# Reading an antibody interface with a methyltransferase

The target is an S-adenosylmethionine-dependent methyltransferase from Alphaproteobacteria: MTHVLTVIGKVCPTEHGFEIRIDEAFRQGLTGLEQFSHAFVLWLADRTDAPGTVPLTCPAPYTSSDQGVGVFASRSPDRPNPICFSAIAITGVDLKIGSITTPYIDTLPETPVIDIKPYFPASDLVSTAHIPAHFSHWPMSYEESALFDWSAEFR

The starting binder is an antibody Fv: VH: EVQLVQSGAEVKKPGESLKISCKGSGYILMGERMGWVRQMPGKGLEWMGLIYPYASDTEYSPSFQGQVTISADKSITTAYLQWSSLKASDTAMYYCARRGGPLFGVFVSWGQGTLVTVSS VL: DIVMTQTPLSSPVTLGQPASISCRSSQSLQLNKFFTLLSWLQQRPGQPPRLLIYEVSNRLSGVPDRFSGSGAGTDFTLKISRVEAEDVGVYYCMQNLESPHTFGGGTKVEIK

This is the structural model for those sequences.
């Protein structure tokens, strides 16, 4: 069975960061979002490798381990449904033009956006979470990730 | 620990052109910007501008607009600062810096600096 | 342009004693009800600047806890509870609220 997702906007670079531009039909959905400091942006990783040939495993994608992983134990965009998400800090919301501004989002320009969800600590902060030990050197927060050199972590 | 490696010190005469570089140890992440900061001898820090390499989108401080060119090559993670005609008043240390995305535009990684000396 | 004024210009201090650096902005650095975009940098002699504190009071990983930031609106303070020899250098505040982004004039911390 196939389900249809609707693109609601796109990511646009600005002089001061980024704008997530929401199509007119969906702008009313932004009501109240300015009351949150952070959100998740769900986006499509389009223009990946050849369609229909997505492997379900990746041999040793991390430099910290020689083990292969399944796609669902990773955040690789190379997956059956290339739905990705990014945390953002919200610097502004303008309902009239459908604009959400942020200093940073880790997407290419013009990346299609399919959903936005506010960050809720009650749902989204897991204070007892554990990850595999070979990631013990990775940052433990969104803010600390800015200091870390990600270029040496992936094969 | 992102490493930013700048090109070496330059000794130039007024009127000469110059292009200095700043290369990241890995790739520039898709959402990251690179900036340039001037420090004149014995003086404080001055923000010159930023570039977003993936869109070649550049922002300049009004004090430096039209005085320098900021550019980048995103395929090799290198940013550039360029003068078409140097002046003695351009004598300074020039730093490149990487904006920390989650940290609201603060510079989290700094290059070692490139000393530019312009004298006759 | 937002003007950032630091005091003192020079802070000679006896080793092990506290130092306090003030930064005042010409307008509020509060972006919204959640964020105030003021940071502190350290520049040791002969070295590039180094980020110490972002968003007024948040220390970066690896910055000693003797460094603390505080303030709101237009008035901000960096404190070093016990100055060590490695703390010698020039400290700058920086605003990231609007372009052009601007720095304070610097405060030199030195051992007397």
């Amino acid at each position: 069975m196939t389900h249809v997702l609707t693109v609601i906007g796109k990511v646009c670079p600005t002089e001061h960061g980024f704008e997530i531009r929401i199509d007119e039909a969906f702008r009313q959905g932004l009501t109240g979002l300015e009351q949150f400091s952070h959100a998740f942006v769900l986006w499509l990783a389009d223009r990946t490798d050849a369609p229909g040939t997505v492997p379900l495993t990746c041999p040793a994608p991390y430099t910290s381990s020689d083990q292969g992983v399944g796609v669902f134990a990773s955040r690789s965009p190379d997956r059956p449904n290339p739905i990705c998400f990014s945390a953002i800090a919200i610097t502004g919301v303008d309902l009239k033009i459908g604009s959400i501004t942020t200093p940073y989002i880790d997407t290419l320009p013009e990346t299609p956006v399919i959903d936005i969800k506010p960050y809720f600590p009650a749902s989204d902060l897991v204070s007892t979470a554990h990850i595999p030990a070979h990631f013990s050197h990775w940052p433990m927060s969104y803010e600390e990730s800015a200091l870390f050199d990600w270029s040496a972590e992936f094969r | 620990e992102v490493q930013l490696v700048q090109s070496g010190a330059e000794v130039k005469k007024p009127g000469e052109s110059l292009k200095i570089s700043c290369k990241g140890s890995g790739y520039i992440l898709m959402g990251e910007r690179m900036g340039w900061v001037r420090q004149m001898p014995g003086k404080g820090l001055e923000w010159m501008g930023l570039i977003y390499p993936y869109a070649s989108d550049t922002e300049y401080s009004p004090s430096f607009q039209g005085q320098v060119t900021i550019s980048a090559d995103k395929s090799i993670t290198t940013a550039y600062l360029q003068w078409s005609s140097l002046k003695a008043s351009d004598t300074a240390m020039y730093y490149c810096a990487r904006r920390g995305g989650p940290l609201f535009g603060v510079f989290v990684s700094w290059g070692q600096g490139t000393l530019v000396t312009v004298s006759s | 342009d937002i003007v950032m004024t630091q005091t003192p210009l020079s802070s000679p201090v006896t080793l092990g004693q506290p130092a306090s650096i003030s930064c005042r902005s010409s307008q509020s650095l509060q972006l919204n009800k959640f964020f105030t975009l003021l940071s502190w940098l350290q520049q040791r002699p002969g070295q590039p600047p180094r980020l110490l504190i972002y968003e007024v009071s948040n220390r970066l990983s690896g910055v000693p806890d003797r460094f603390s930031g505080s303030g709101a609106g237009t008035d901000f303070t960096l404190k070093i509870s016990r100055v060590e020899a490695e703390d010698v250098g020039v400290y700058y505040c920086m605003q990231n609220l609007e372009s052009p982004h601007t720095f304070g004039g610097g405060t030199k911390v030195e051992i007397k």

The site includes target residues P13–F18, Q35–H38, A89–T91 and P103–P109, plus the Y142–L147 helix and the loop after it. Binder residues are marked heavy or light, and unmarked residues belong to the target. Numbering runs sequentially along each chain.

All structures and outcomes here come from computation, not experiment. Each design is built on, and compared with, the best so far: the incumbent.

## Loops around the site

What does light S99G do?

Prediction: It scores level with the starting design, which remains the incumbent. Serine and glycine both only graze H16 from CDR-L3, so the hydroxyl appears dispensable.

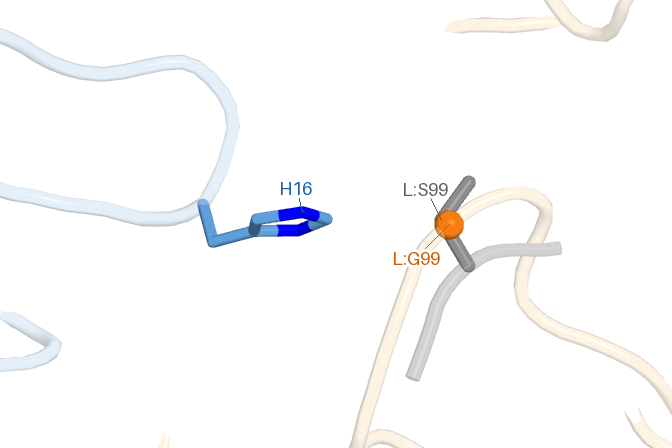
Light S99G beside H16, with the old side chain gray, the new orange and the target blue. Here and below, any dashes link polar atoms that lie close in one sampled model; the text follows the consensus of the predictions, so the two can differ.

How does heavy R33S/R98T with light Y54R/S61E fare?

Prediction: It scores far below the incumbent. Heavy R33 loses its hydrogen bonds to the T14 and G17 backbone, and heavy R98 its bond to the A146 backbone, probably because the replacements are too short. Light R54 keeps the contact with E143, while light E61 brings a like charge near E144. Lost bonds and repulsion may both contribute.

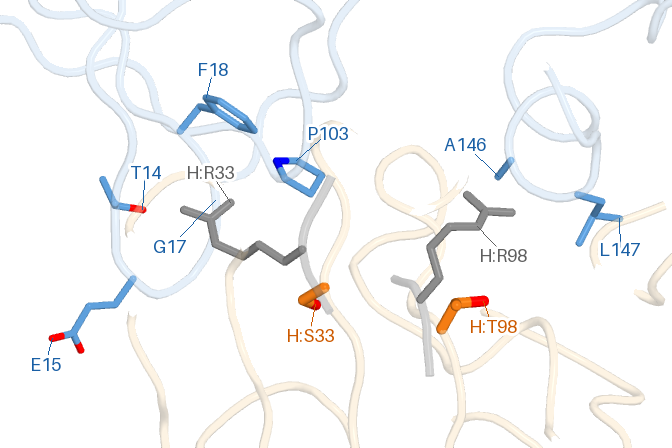
Heavy R33S/R98T with T14, G17 and A146.

What about heavy M30R/R33K/P53V/G100V?

Prediction: The effect is neutral, and the incumbent stays. Heavy K33 bonds to the backbone of E15 instead of T14 and G17, and heavy V100 settles against A146. Heavy R30 keeps L108 but loses T107, and heavy V53 makes no lasting contact. Gains and losses may cancel.

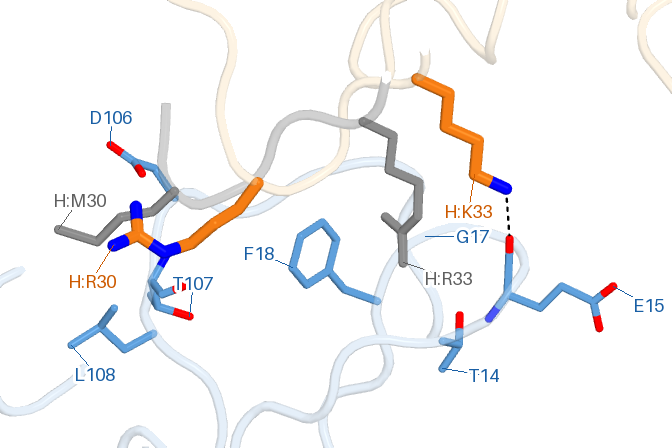
Heavy M30R/R33K with T14, E15, G17, T107 and L108.

What follows from heavy P102V/L103H/F104V with light F34R?

Prediction: The set is predicted to destabilize the complex severely. The original CDR-H3 residues cover the helix and the A89/T91/P103 patch, while light F34 lies along Q35–S37. The variant cannot be placed reliably, so lost hydrophobic packing is only a plausible explanation.

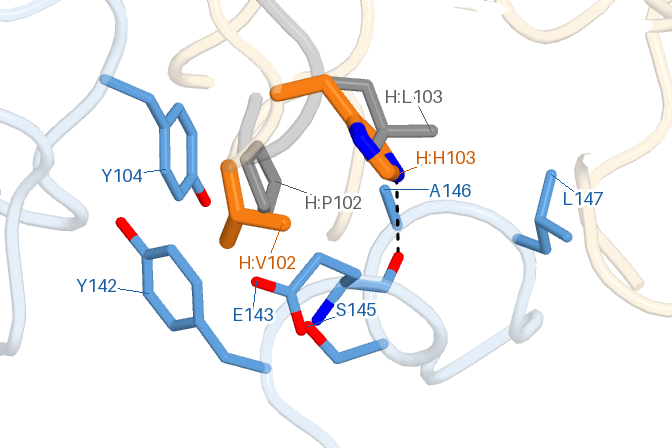
Heavy P102V/L103H with Y104, Y142, E143 and A146.

## Heavy loops facing P13–F18 and D106–P109

What happens with heavy D57T?

Prediction: It is a better predicted binder and becomes the incumbent. The CDR-H2 aspartate only brushes T14, and threonine has no stable contact, so contacts do not explain the gain. Removing a negative charge near E15 may help.

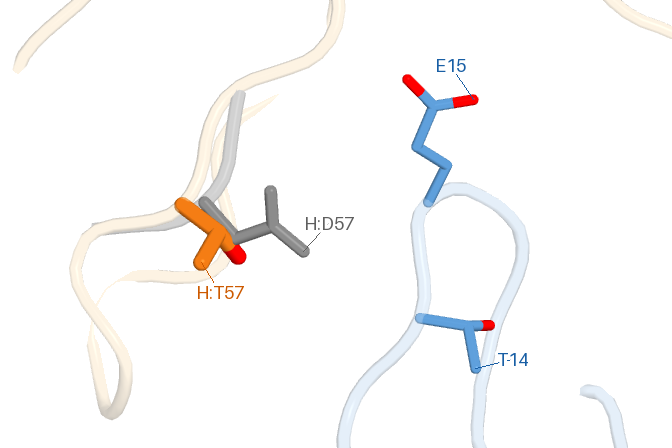
Heavy D57T near T14 and E15.

How does heavy M30R do alone?

Prediction: It ties with the incumbent and is set aside. Arginine lies against D106, T107 and L108 as methionine does, its long aliphatic stem apparently serving equally well.

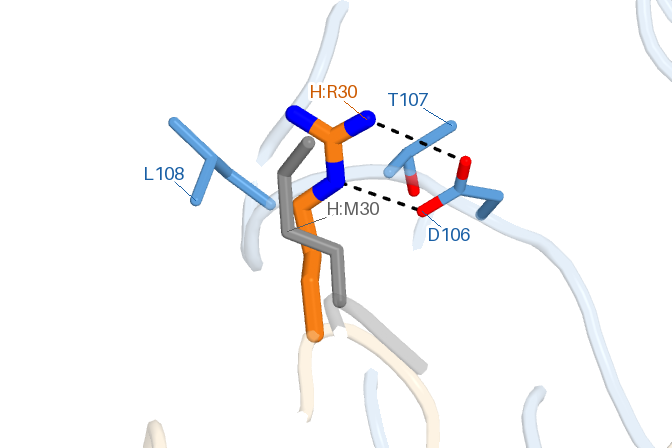
Heavy M30R with D106, T107 and L108.

Where does heavy Y54V/R99Y/G100R with light K33E land?

Prediction: It scores below the incumbent. Heavy Y99 lacks arginine's hydrogen bond to the H16 backbone, light E33 lets go of Q35, and heavy V54 trades L108 and P109 for P13. New packing between heavy R100 and A146 seems insufficient compensation.

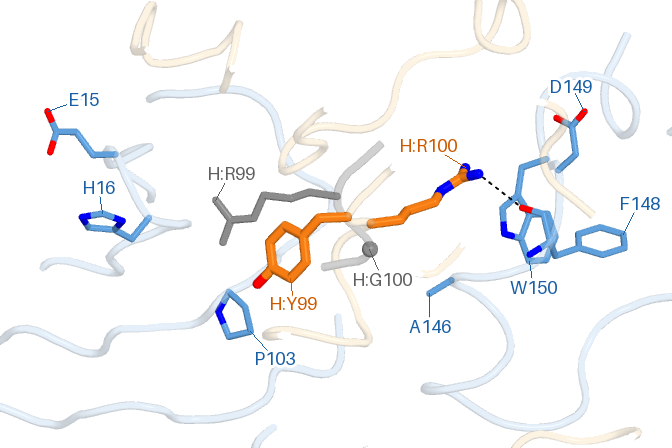
Heavy R99Y/G100R with H16, A146 and W150.

What is the effect of heavy Y54I?

Prediction: The score is essentially unchanged, so tyrosine stays. Isoleucine keeps P109 but gives up L108, suggesting that this CDR-H2 position can manage without an aromatic ring.

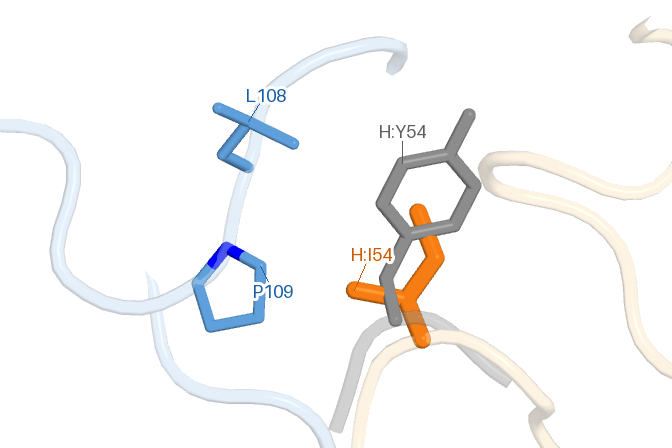
Heavy Y54I with L108 and P109.

And heavy M34F?

Prediction: It makes no appreciable difference and is not kept. Neither side chain at this CDR-H1 position steadily engages the target.

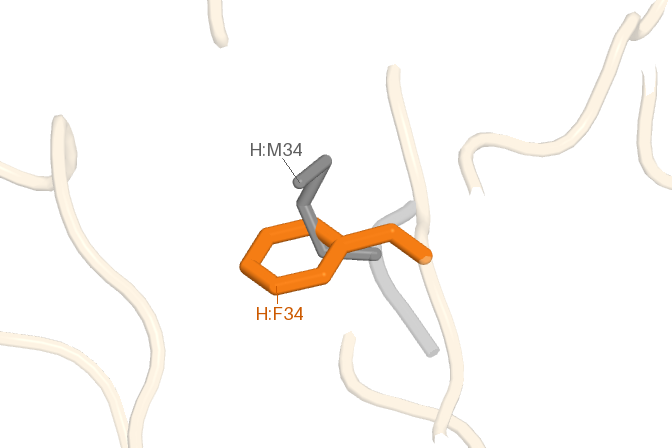
Heavy M34F, with no target residue close enough to draw.

How does heavy R33S do alone?

Prediction: The predicted effect is negative. Serine loses arginine's bonds to the T14 and G17 backbone, and heavy Y52 shifts from P13 and F18 to E15 and H16. This target loop appears to favor a hydrogen-bond donor long enough to reach it.

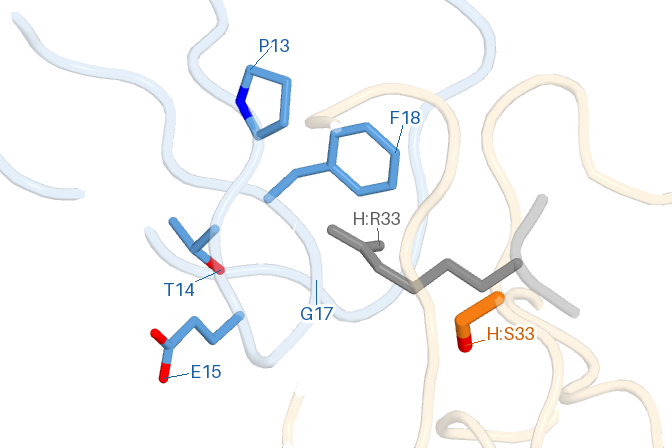
Heavy R33S with P13, T14, G17 and F18.

What about heavy R33S/L103W?

Prediction: This is a much poorer predicted binder. The same backbone bonds disappear, as does the bond from heavy S25 to D149, although heavy W103 retains leucine's helix contacts and adds a bond to the E143 backbone. The drop exceeds that of heavy R33S alone, so tryptophan's bulk may disturb the fit in this background.

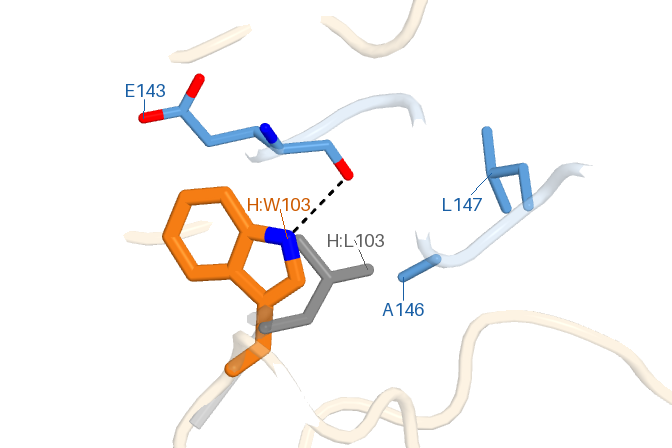
Heavy L103W with E143, A146 and L147.

What comes of heavy M30R/R33Q/Y52H/Y54I?

Prediction: The combination is predicted to stabilize the complex, and all four substitutions carry forward. Heavy Q33 bonds to the H16 backbone, while heavy H52 takes over the former arginine's T14 bond and G17 contact. Heavy I54 leaves L108 to nestle among P13, F18 and P109, a nonpolar cluster suited to isoleucine, and heavy R30 loosens against D106–L108. The residues may work together, and none can be credited alone.

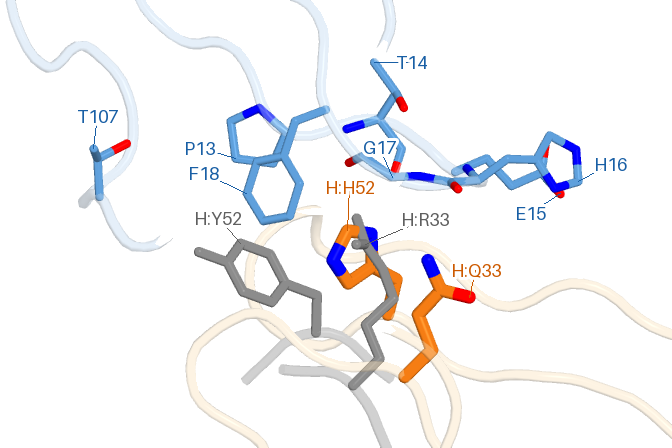
Heavy R33Q/Y52H with T14, H16, G17 and F18.

## CDR-H3, CDR-L1 and neighboring loops

How does heavy Y27L/R99K/P102L with light F34Y compare?

Prediction: It scores below the new incumbent. Heavy L27 moves from W150 to S151, heavy K99 loses a glancing contact with H16, and heavy F104 leaves P103. Yet heavy L102 adds Y104 and S145, and light Y34 gains a bond to the Q35 backbone, so the contacts give no clear explanation.

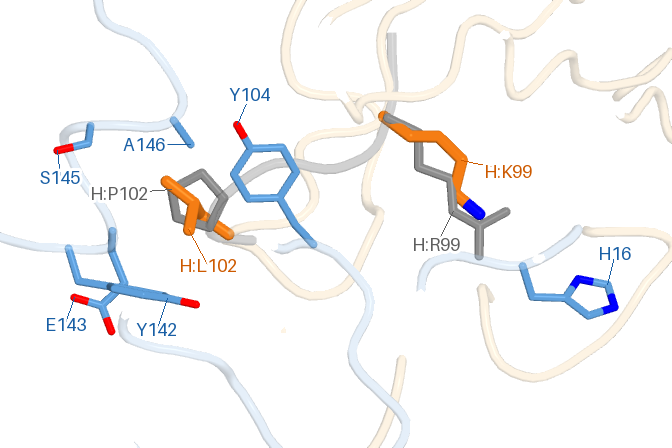
Heavy R99K/P102L with H16, Y104, Y142 and A146.

What does heavy E32M/Q33S/H52K with light F34S do?

Prediction: The predicted effect is strongly negative. Heavy S33 and K52 lose the backbone bonds to H16 and T14, and light S34 reaches only S37 where the ring spans Q35–S37. Heavy M32 preserves the contact with Y104. Weakening two patches together probably accounts for the drop.

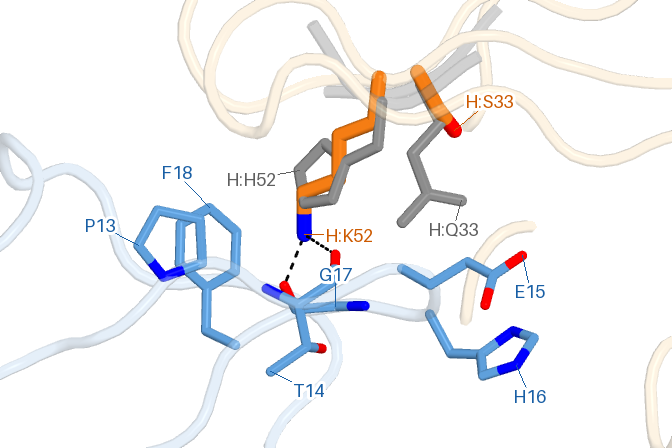
Heavy Q33S/H52K with T14, H16, G17 and F18.

Where does heavy F104W/V106A land?

Prediction: It comes out about even and is not adopted. The larger ring of heavy W104 adds T91 to A89 and P103, but light N32 loses its bond to the T91 backbone. Heavy position 106 has no stable contact either way.

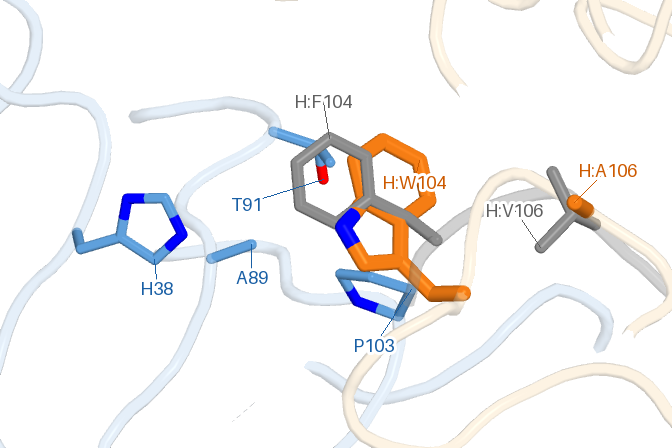
Heavy F104W/V106A with H38, A89, T91 and P103.

And heavy R99E/F104W?

Prediction: It scores above the incumbent and replaces it. Tryptophan again adds T91, while heavy E99 gives up a faint contact with H16. Since tryptophan is neutral alongside heavy V106A, the charge reversal may matter, alone or through the pairing, but no direct contact shows how.

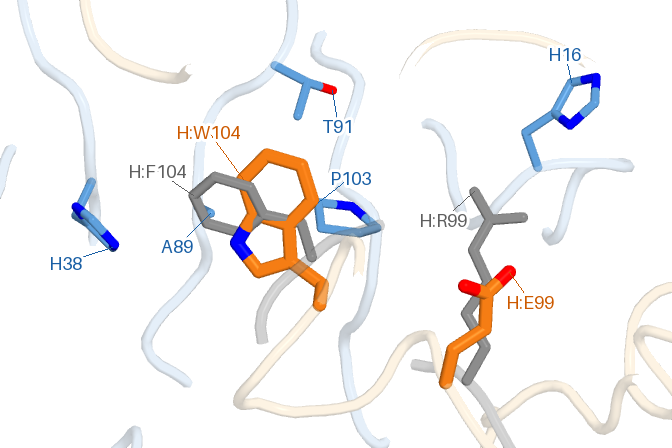
Heavy R99E/F104W with H16, A89, T91 and P103.

What happens with heavy G31P?

Prediction: It is a poorer predicted binder, so glycine stays. Glycine only skims F18 and Y104, and proline holds neither. Heavy H52 also loses T14 and F18, and heavy I54 loses P109, suggesting that proline's rigid backbone reshapes CDR-H1 and displaces CDR-H2.

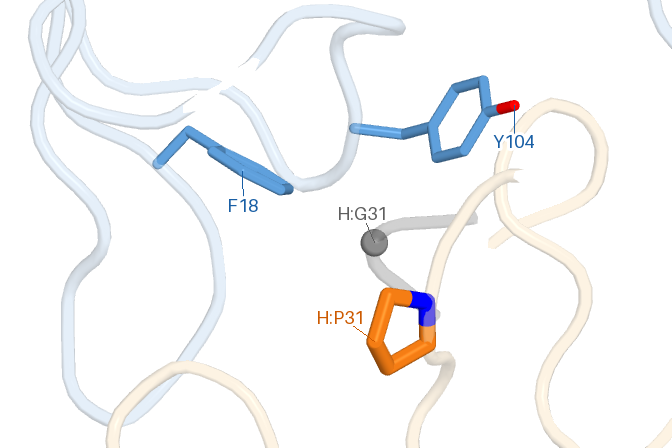
Heavy G31P with F18 and Y104.

## The whole interface

The best design carries heavy M30R/R33Q/Y52H/Y54I/D57T/R99E/F104W and an unchanged light chain. It scores far above the start, with a confidently modelled interface.

Its sequence: VH: EVQLVQSGAEVKKPGESLKISCKGSGYILRGEQMGWVRQMPGKGLEWMGLIHPIASTTEYSPSFQGQVTISADKSITTAYLQWSSLKASDTAMYYCAREGGPLWGVFVSWGQGTLVTVSS VL: DIVMTQTPLSSPVTLGQPASISCRSSQSLQLNKFFTLLSWLQQRPGQPPRLLIYEVSNRLSGVPDRFSGSGAGTDFTLKISRVEAEDVGVYYCMQNLESPHTFGGGTKVEIK

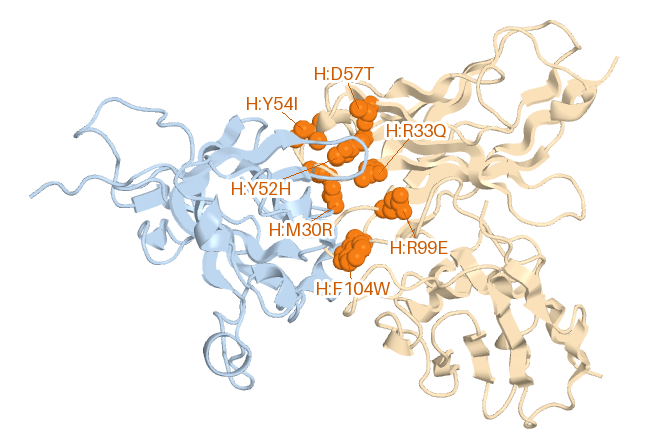
The final complex, with the target pale blue, the binder pale orange and substituted side chains as orange spheres.

At P13–F18, the predictions favor hydrogen bonds to the target backbone beside nonpolar packing. Heavy H52 bonds to T14, and heavy I54 covers P13, F18 and P109. They also favor a long polar side chain at heavy 33, and threonine over aspartate at heavy 57, near E15.

Along the helix, the preferred design keeps heavy R98 bonded to the A146 backbone, heavy P102 against Y142 and A146, and hydrophobic heavy V108 and light L60 against L147. Aromatic rings cover other patches: heavy Y27 at W150, heavy W104 at A89, T91 and P103, and light F34 and F35 along Q35–H38.

The predictions argue most directly against serine at heavy 33 and proline at heavy 31. Combined substitutions also caution against shortening heavy R98, enlarging heavy L103, removing the rings at heavy 104 or light 34, and placing an acid beside E144. Added contacts alone do not ensure a better predicted binder.